# Refining a minibinder against a bacterial putative zinc protease domain

A tryptophan, with its broad aromatic ring, sits on a strand of a bacterial putative ATP-dependent zinc protease domain-containing protein. That protein is the target here, and the binder is a 65-residue design with three helices. All structures and outcomes below are predictions from a structural model and have not been verified by experiment.

Target sequence: MGQNREEIRPRGSVAKPQRKRSDKPRIGWREWVQLPELGGAIVKAKVDTGARTSALHAWNIKTITRNGKRFVQFDLHPLQRNDQHALSCEAQLLDQRSIRNSGGQTQIRHIVRTLVQLGPYTWPIELSLTQRDEMGFRMLLGRSAVRSKFLIDPGRSFILGQQA

Starting binder: QINFSEEEYEEYSNLFDAMLAMAGGDISKVEEMFRKNFGGMDPDLYAAFEEMFEAFLEEYKARNQ

Predicted structure:
């Protein structure tokens, strides 16, 4: 036990597990994302691991039926400062439910399946359409969207844009 | 007159970097994404964004010489 610990360790020596090793890329608690199937909109998203399902702030939400399939039409305003430019969007309705909020009021929840792009990564998510503002964010990325794909850094923002 | 706060300037700088990452470094694609997302906004606001975006592009080119 008197050996100098700065010497080269044998390959078989026991070392603590590498906590920093991960196959998952890091993202910040907020990121810019693109919605390729929703007009190519780019929105600021907050990562919200407290919510299972992702949410998108949408306006003028209407359901329609076409050839026995249900669709939802809505408007998006991608930029927080821009209330004059809306993207008109349509997506196939995956589910529609009445849900009571924390205030006891009934709300309609429209759920669609759509692609999201974050940096170089593109994958499908389930996305709830809401008419509630989320304090400067058009979108919340829920637990289901990020759990198996990213490590979340709660102290940093916009990480993927800064790395090639 | 259109002014961006320091926080807004930083957020839009990060937006530019995010668009580059989405485009795989293709500047022509970034320019198309910019026009598609912001081209319909108020003309004065769009001009301010365009000026800021050009500054980000110039900075990017200087970093990657």
């Amino acid at each position: 036990m008197g050996q100098n610990r700065e010497e080269i360790r044998p390959r078989g020596s026991v070392a603590k597990p590498q906590r920093k090793r991960s196959d998952k890329p890091r993202i910040g608690w907020r990121e810019w994302v693109q919605l390729p199937e929703l007009g190519g909109a780019i929105v600021k998203a907050k990562v919200d691991t407290g919510a299972r399902t992702s949410a998108l702030h949408a306006w003028n939400i209407k359901t329609i039926t076409r050839n026995g399939k249900r669709f939802v039409q809505f408007d998006l305003h991608p930029l927080q400062r821009n209330d004059q430019h809306a993207l008109s969007c349509e997506a196939q309705l995956l589910d529609q439910r009445s849900i009571r909020n924390s205030g006891g009021q009934t709300q309609i929840r429209h759920i669609v399946r759509t692609l999201v792009q974050l940096g170089p990564y593109t994958w499908p998510i389930e996305l709830s359409l809401t008419q509630r503002d989320e304090m400067g964010f058009r979108m919340l990325l829920g637990r289901s969207a990020v759990r198996s794909k990213f490590l979340i850094d709660p102290g940093r923002s916009f990480i993927l844009g800064q790395q090639a | 007159q259109i002014n961006f706060s320091e926080e807004e300037y930083e957020e839009y700088s990060n937006l530019f970097d995010a668009m580059l990452a989405m485009a795989g470094g293709d500047i022509s694609k970034v320019e198309e994404m910019f026009r598609k997302n912001f081209g319909g906004m108020d003309p004065d606001l769009y001009a301010a964004f365009e000026e800021m975006f050009e500054a980000f592009l110039e900075e990017y080119k200087a970093r990657n010489q």

In the starting complex, the binder's first helix lays Leu15 and Ala18 against that tryptophan, Trp32, while its Glu11 forms salt bridges with target Arg30 and Lys44. Binder Met19, Met33 and Asn37 gather around target Ile42, and the binder's N-terminal end meets target Arg81. Each step makes one or more replacements in the running best, initially the starting binder, and is compared with it.

## Step 1: F4W+E11K+D17Y

F4W+E11K+D17Y ranks about level with the running best and is not kept. In the binder's opening loop, Trp4 only grazes target Arg81, which Phe4 lay against. On helix 1, Tyr17 touches target Gly161 as Asp17 did. Lys11 rests on target Trp32, but gives up the salt bridges of Glu11 and brings a positive charge near target Lys44. That looks unfavorable, and the contacts do not explain the tie.

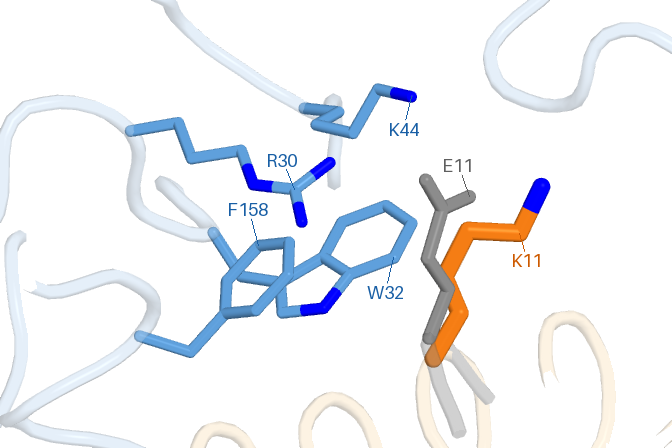
E11K beside target Arg30, Trp32, Lys44 and Phe158, with the old side chain in gray, the new one in orange and the target's residues in blue. Here and below, any dashes link polar atoms that lie close in one sampled model; the description keeps to bonds found in a majority of the models.

## Step 2: L45A

L45A is far inferior by the score. Leu45, on binder helix 3, only brushes target Arg81, and Ala45 makes no lasting contact. Yet the pose shifts, and binder Asn3, Phe4 and Glu8 lose their interactions with Arg81. The leucine may support the binder's own packing in a way that a methyl group cannot.

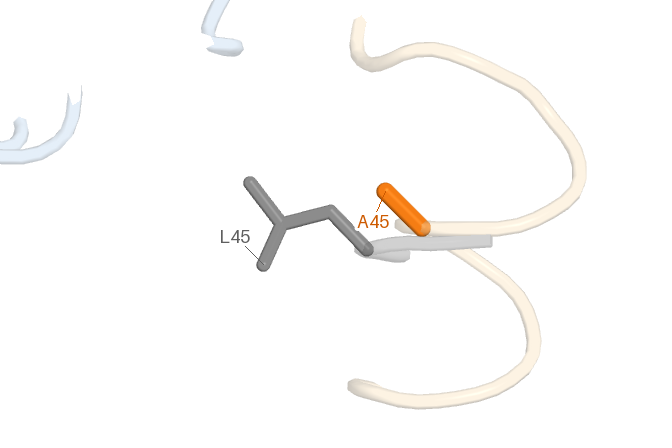
L45A, with the old binder laid onto the new pose and no target residue close enough to draw.

## Step 3: N37Q

With N37Q, the design ranks much lower. Asn37, on binder helix 2, hydrogen-bonds to the backbone of target Gly40 and Ile42. Gln37 keeps the Ile42 bond and reaches target Pro78 and His85, but loses the Gly40 bond. The salt bridge from binder Glu11 to target Arg30 also goes. An extra methylene probably carries the amide too far to fit this stretch of backbone.

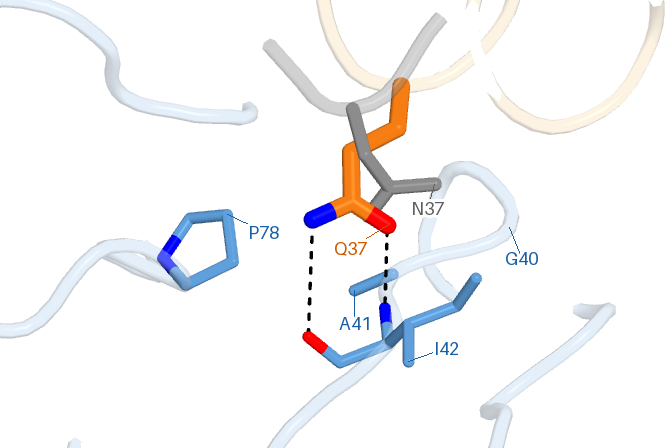
N37Q with target Gly40, Ala41, Ile42 and Pro78.

## Step 4: M33V

M33V ranks far below the running best. Met33, on binder helix 2, lies against target Ile42, whereas the valine variant cannot be placed reliably on the target. Valine is shorter and branches next to the backbone, so it may both fall short of Ile42 and suit the helix poorly.

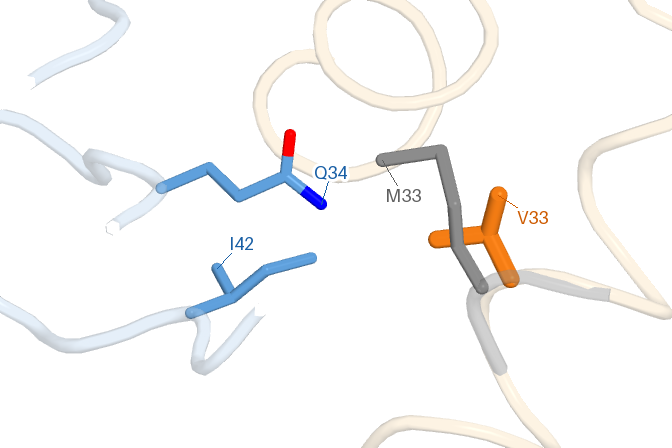
M33V near target Gln34 and Ile42, with the variant laid onto the earlier design's pose.

## Step 5: L15Y

By the score, L15Y is markedly inferior. Leu15, on binder helix 1, rests on target Trp32. Tyr15 keeps that contact, adds target Ile42 and Leu79, and hydrogen-bonds to the Ile42 backbone. Elsewhere, binder Asn3, Phe4 and Glu8 lose their interactions with target Arg81, while binder Glu7 gains a salt bridge to it. The larger side chain seems to force a rearrangement that its new contacts do not repay.

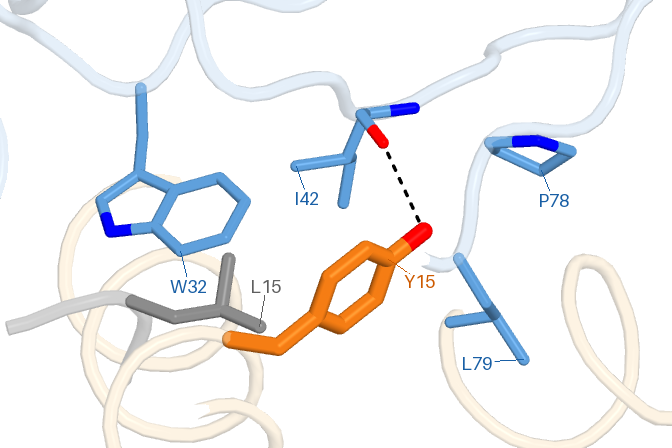
L15Y among target Trp32, Ile42, Pro78 and Leu79.

## Step 6: E11K+D17N+M41K

The combination E11K+D17N+M41K ranks much lower. The binder adopts a different pose, in which Lys11 has no stable partner and Asn17 trades target Gly161 for a faint touch on Met135. Lys41, in the loop after helix 2, loses the contact of Met41 with target Asn82. Added positive charge may suit this surface poorly, but E11K was also part of the tie in step 1, so it cannot be blamed alone.

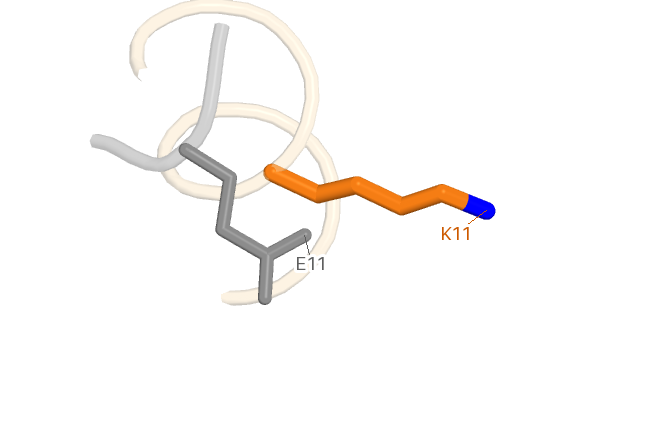
E11K, with the old binder laid onto the new pose and no target residue within drawing range.

## Step 7: L45E

L45E leaves the design far inferior by the score. Glu45 forms no persistent contact, although target Arg81 was within reach of the leucine. As with alanine, binder Asn3, Phe4 and Glu8 lose their links to that arginine. The shared pattern suggests that hydrophobic bulk at position 45 helps hold this end of the binder in place.

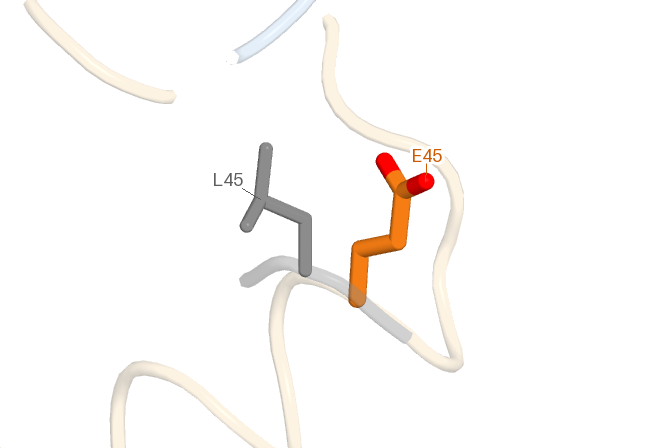
L45E, with the old binder laid onto the new pose and no target residue near enough to appear.

## Step 8: M22L

The M22L variant ranks far lower. Met22, on binder helix 1, nestles among target Val33, Gln34, Gln117 and Gly119, and makes a backbone hydrogen bond with Gln117. With leucine, the model finds no dependable binding arrangement. Both side chains are hydrophobic, so shape may be the difficulty: methionine is slender and flexible, while leucine ends in a bulky fork.

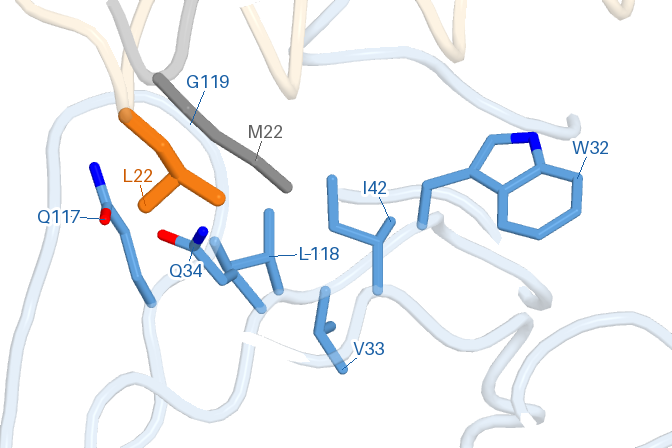
M22L near target Val33, Gln34, Gln117 and Gly119, with the variant laid onto the earlier design's pose.

## Step 9: D17M+M22N+F49M

D17M+M22N+F49M is roughly equal by the score, so the starting binder remains the running best. Met17 still touches target Gly161, and Met49 on helix 3 takes over the contact of Phe49 with target Leu79. Asn22 keeps the backbone bond with target Gln117 and adds hydrogen bonds to target Gln34 and the Gly119 backbone. Those bonds may make up for the lost methionine packing, though the accompanying replacements leave this uncertain.

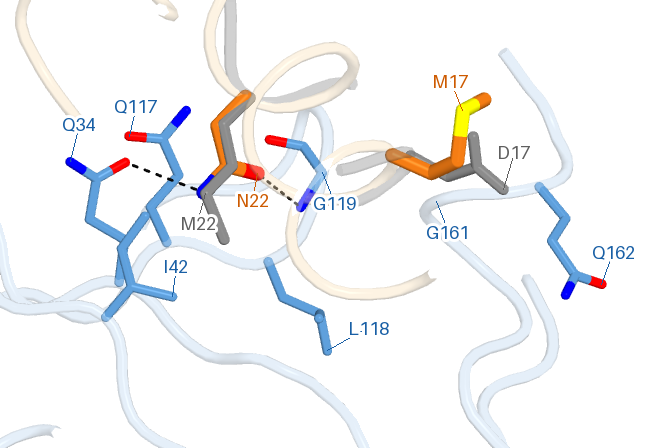
M22N and D17M with target Gln34, Gln117, Gly119 and Gly161.

## Step 10: M33F

M33F is superior by the score and becomes the running best. Phe33 lies against target Ile42, as Met33 did, while binder Phe49 switches from target Leu79 to Arg81. Since position 33 keeps the same partner, the gain plausibly comes from a broad, rigid ring covering it better. That reading also fits the result with the smaller valine.

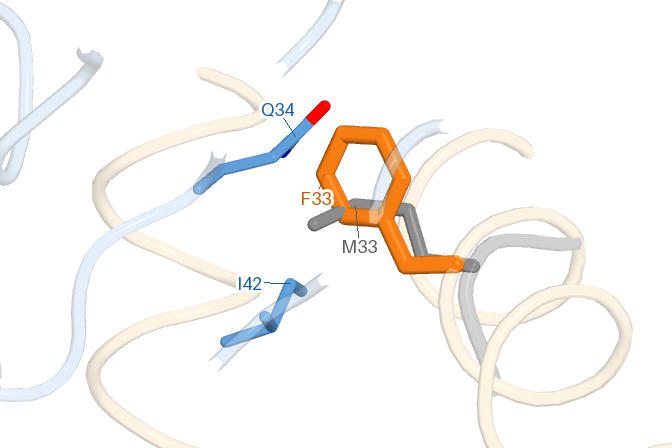
M33F beside target Gln34 and Ile42.

## Step 11: Y12M+N14T+E54L

Y12M+N14T+E54L ranks far beneath the new running best. On binder helix 1, Tyr12 lightly touched target Leu79 and Arg81, and Asn14 lay against target Phe158. Glu54, on helix 3, had no regular target partner. The variant has no trustworthy placement, so there are no new contacts to read and no replacement can be singled out.

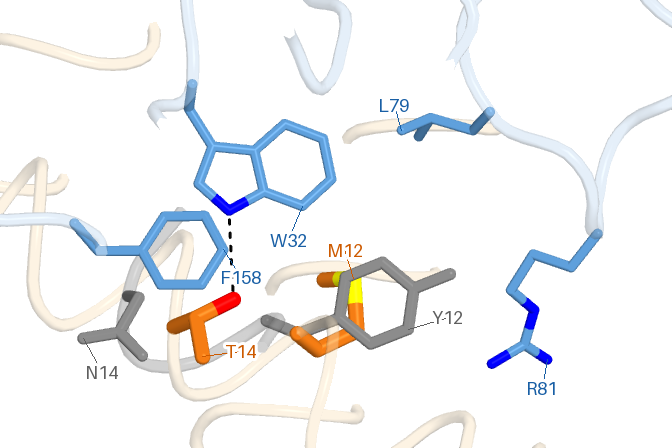
N14T and Y12M with target Trp32, Leu79, Arg81 and Phe158.

## Step 12: K36Q

K36Q proves greatly inferior by the score. Lys36, on binder helix 2, only skims target Gly39 and Leu87, yet with the neutral glutamine the model no longer settles on a binding mode. The lysine's charge may matter, but such slight contacts do not account for so large a drop.

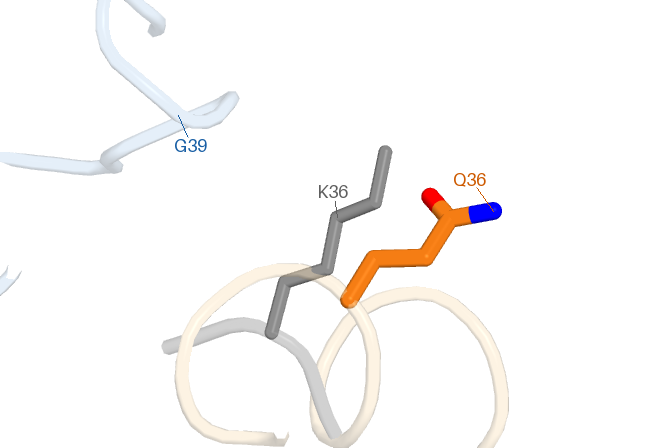
K36Q near target Gly39.

## Step 13: N14T

On its own, N14T ranks much lower. Thr14 still meets target Phe158, as Asn14 did, but the binder takes a different pose. Threonine's branch may alter how helix 1 sits in this design, although the local contact offers no explanation.

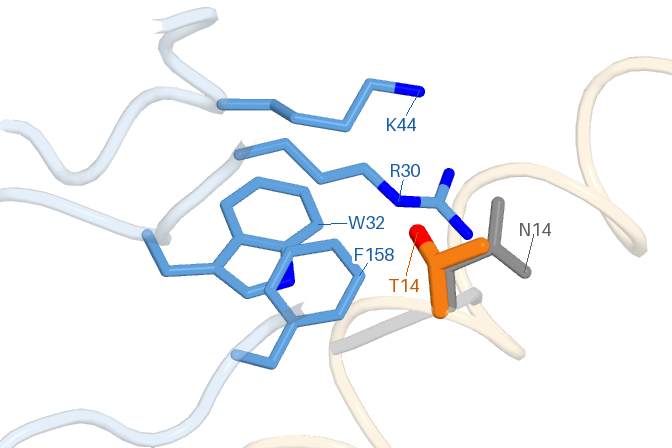
N14T near target Arg30, Trp32, Lys44 and Phe158, with the old binder laid onto the new pose.

## Step 14: N14T+M41L+D42P

N14T+M41L+D42P ranks higher, and all three replacements join Phe33 in the running best. Thr14 keeps target Phe158 and now hydrogen-bonds to Trp32, against which binder Glu11 and Met22 also settle. In the binder loop, Met41 met target Asn82, and Leu41 extends this to Leu79 and His85. Pro42 grazes target Gln84, where Asp42 had no stable contact.

Proline may stiffen the loop while leucine fills the space beside it. Because N14T alone ranked much lower, the loop replacements evidently change its context, but their separate contributions are unknown.

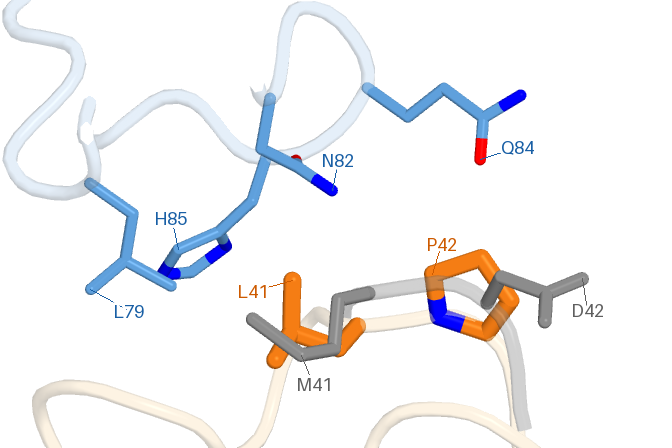
M41L and D42P with target Leu79, Asn82, Gln84 and His85.

## Step 15: M22Q

By the score, M22Q is far inferior. Binder Met22 now spans target Trp32, Val33, Gln34, Ile42, Gln117 and Gly119. Gln22 makes only glancing contact with Gln34, Ile42 and Gln117, and binder Met19 and Asn37 lose their respective links to target Ile42 and Gly40. Glutamine apparently reproduces neither the packing of methionine nor the hydrogen bonds of the shorter asparagine in step 9.

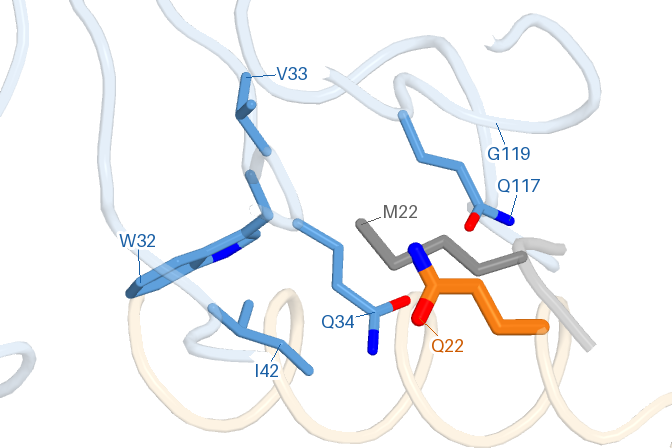
M22Q among target Trp32, Val33, Gln34, Ile42, Gln117 and Gly119.

## Step 16: E11A+L15S+F33Y

E11A+L15S+F33Y ranks a long way lower. No reliable complex emerges, so the causes can only be inferred. Ala11 cannot form salt bridges with target Arg30 and Lys44, and Ser15 offers little hydrophobic surface to target Trp32 and Ile42. Tyr33 adds a hydroxyl to the ring that lay against target Gln34 and Ile42. Any or all of these could contribute.

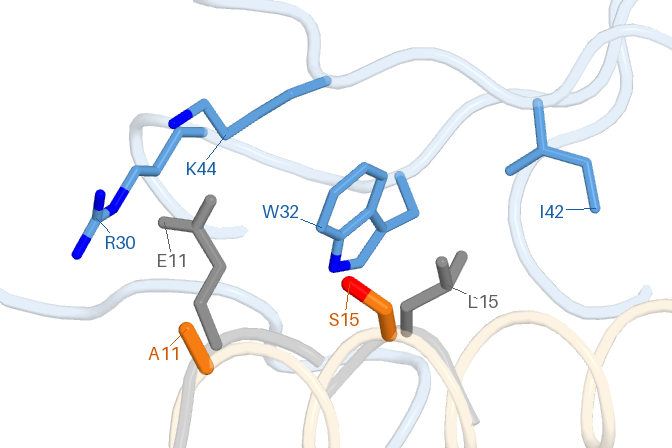
E11A and L15S near target Arg30, Trp32, Ile42 and Lys44, with the variant laid onto the earlier design's pose.

## Step 17: L15R+G40E+L45Q

L15R+G40E+L45Q is inferior by the score and is not kept. Arg15 retains the leucine's contacts with target Trp32 and Ile42 and hydrogen-bonds to the Ile42 backbone. In the binder loop, Glu40 leans on target His85, which Gly40 hardly reached, and Gln45 hydrogen-bonds to target Asn82 and Gln84. Binder Glu11, however, loses its salt bridge to target Arg30. The new contacts may not cover the cost of losing both leucines, each of which resisted replacement on its own earlier.

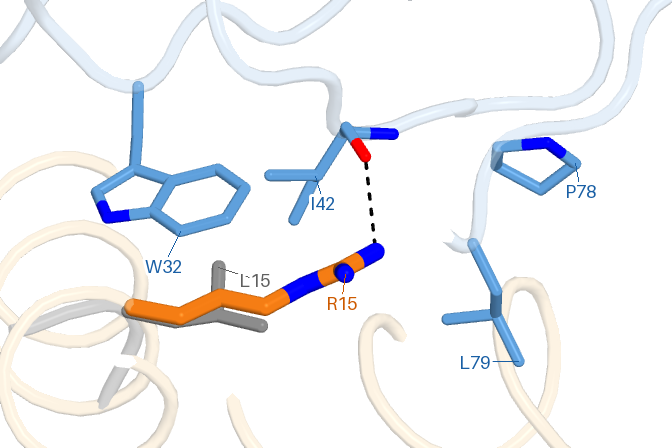
L15R among target Trp32, Ile42, Pro78 and Leu79.

## The best design

The best design comes from step 14 and carries N14T+M33F+M41L+D42P. It ranks far higher than the start, and its interface is predicted with confidence.

Final binder: QINFSEEEYEEYSTLFDAMLAMAGGDISKVEEFFRKNFGGLPPDLYAAFEEMFEAFLEEYKARNQ

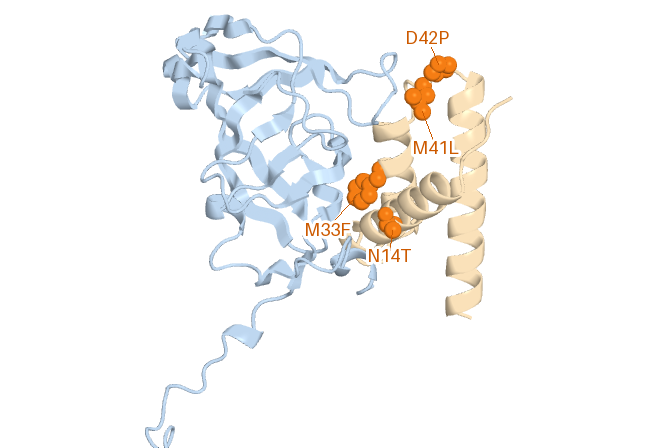
The whole final complex, with the target in pale blue, the binder in pale orange and the side chains that differ from the start as orange spheres.

## What this target wants from a binder

The predictions favor hydrophobic cover over target Trp32 and Ile42, supplied by binder Leu15, Ala18, Met19, Met22 and Phe33. Position 33 does best with phenylalanine, and position 15 with leucine. Position 22 suits the slender methionine, with asparagine a possible alternative seen only in combination.

Among polar contacts, they favor the short amide of binder Asn37 against the backbone of target Gly40 and Ile42. Binder Glu11 complements target Arg30 and Lys44, although one variant tied without it. Binder Phe38 and Leu41 cover target Leu79, with Leu41 also reaching Asn82 and His85. Thr14 is favored only in company with Leu41 and Pro42.

The predictions argue against valine at binder position 33, tyrosine at 15, leucine or glutamine at 22, and glutamine at 37. They also favor keeping binder Lys36 and Leu45, despite how little either touches the target. New hydrogen bonds are not enough by themselves, since several variants gain them, disturb contacts elsewhere and rank lower.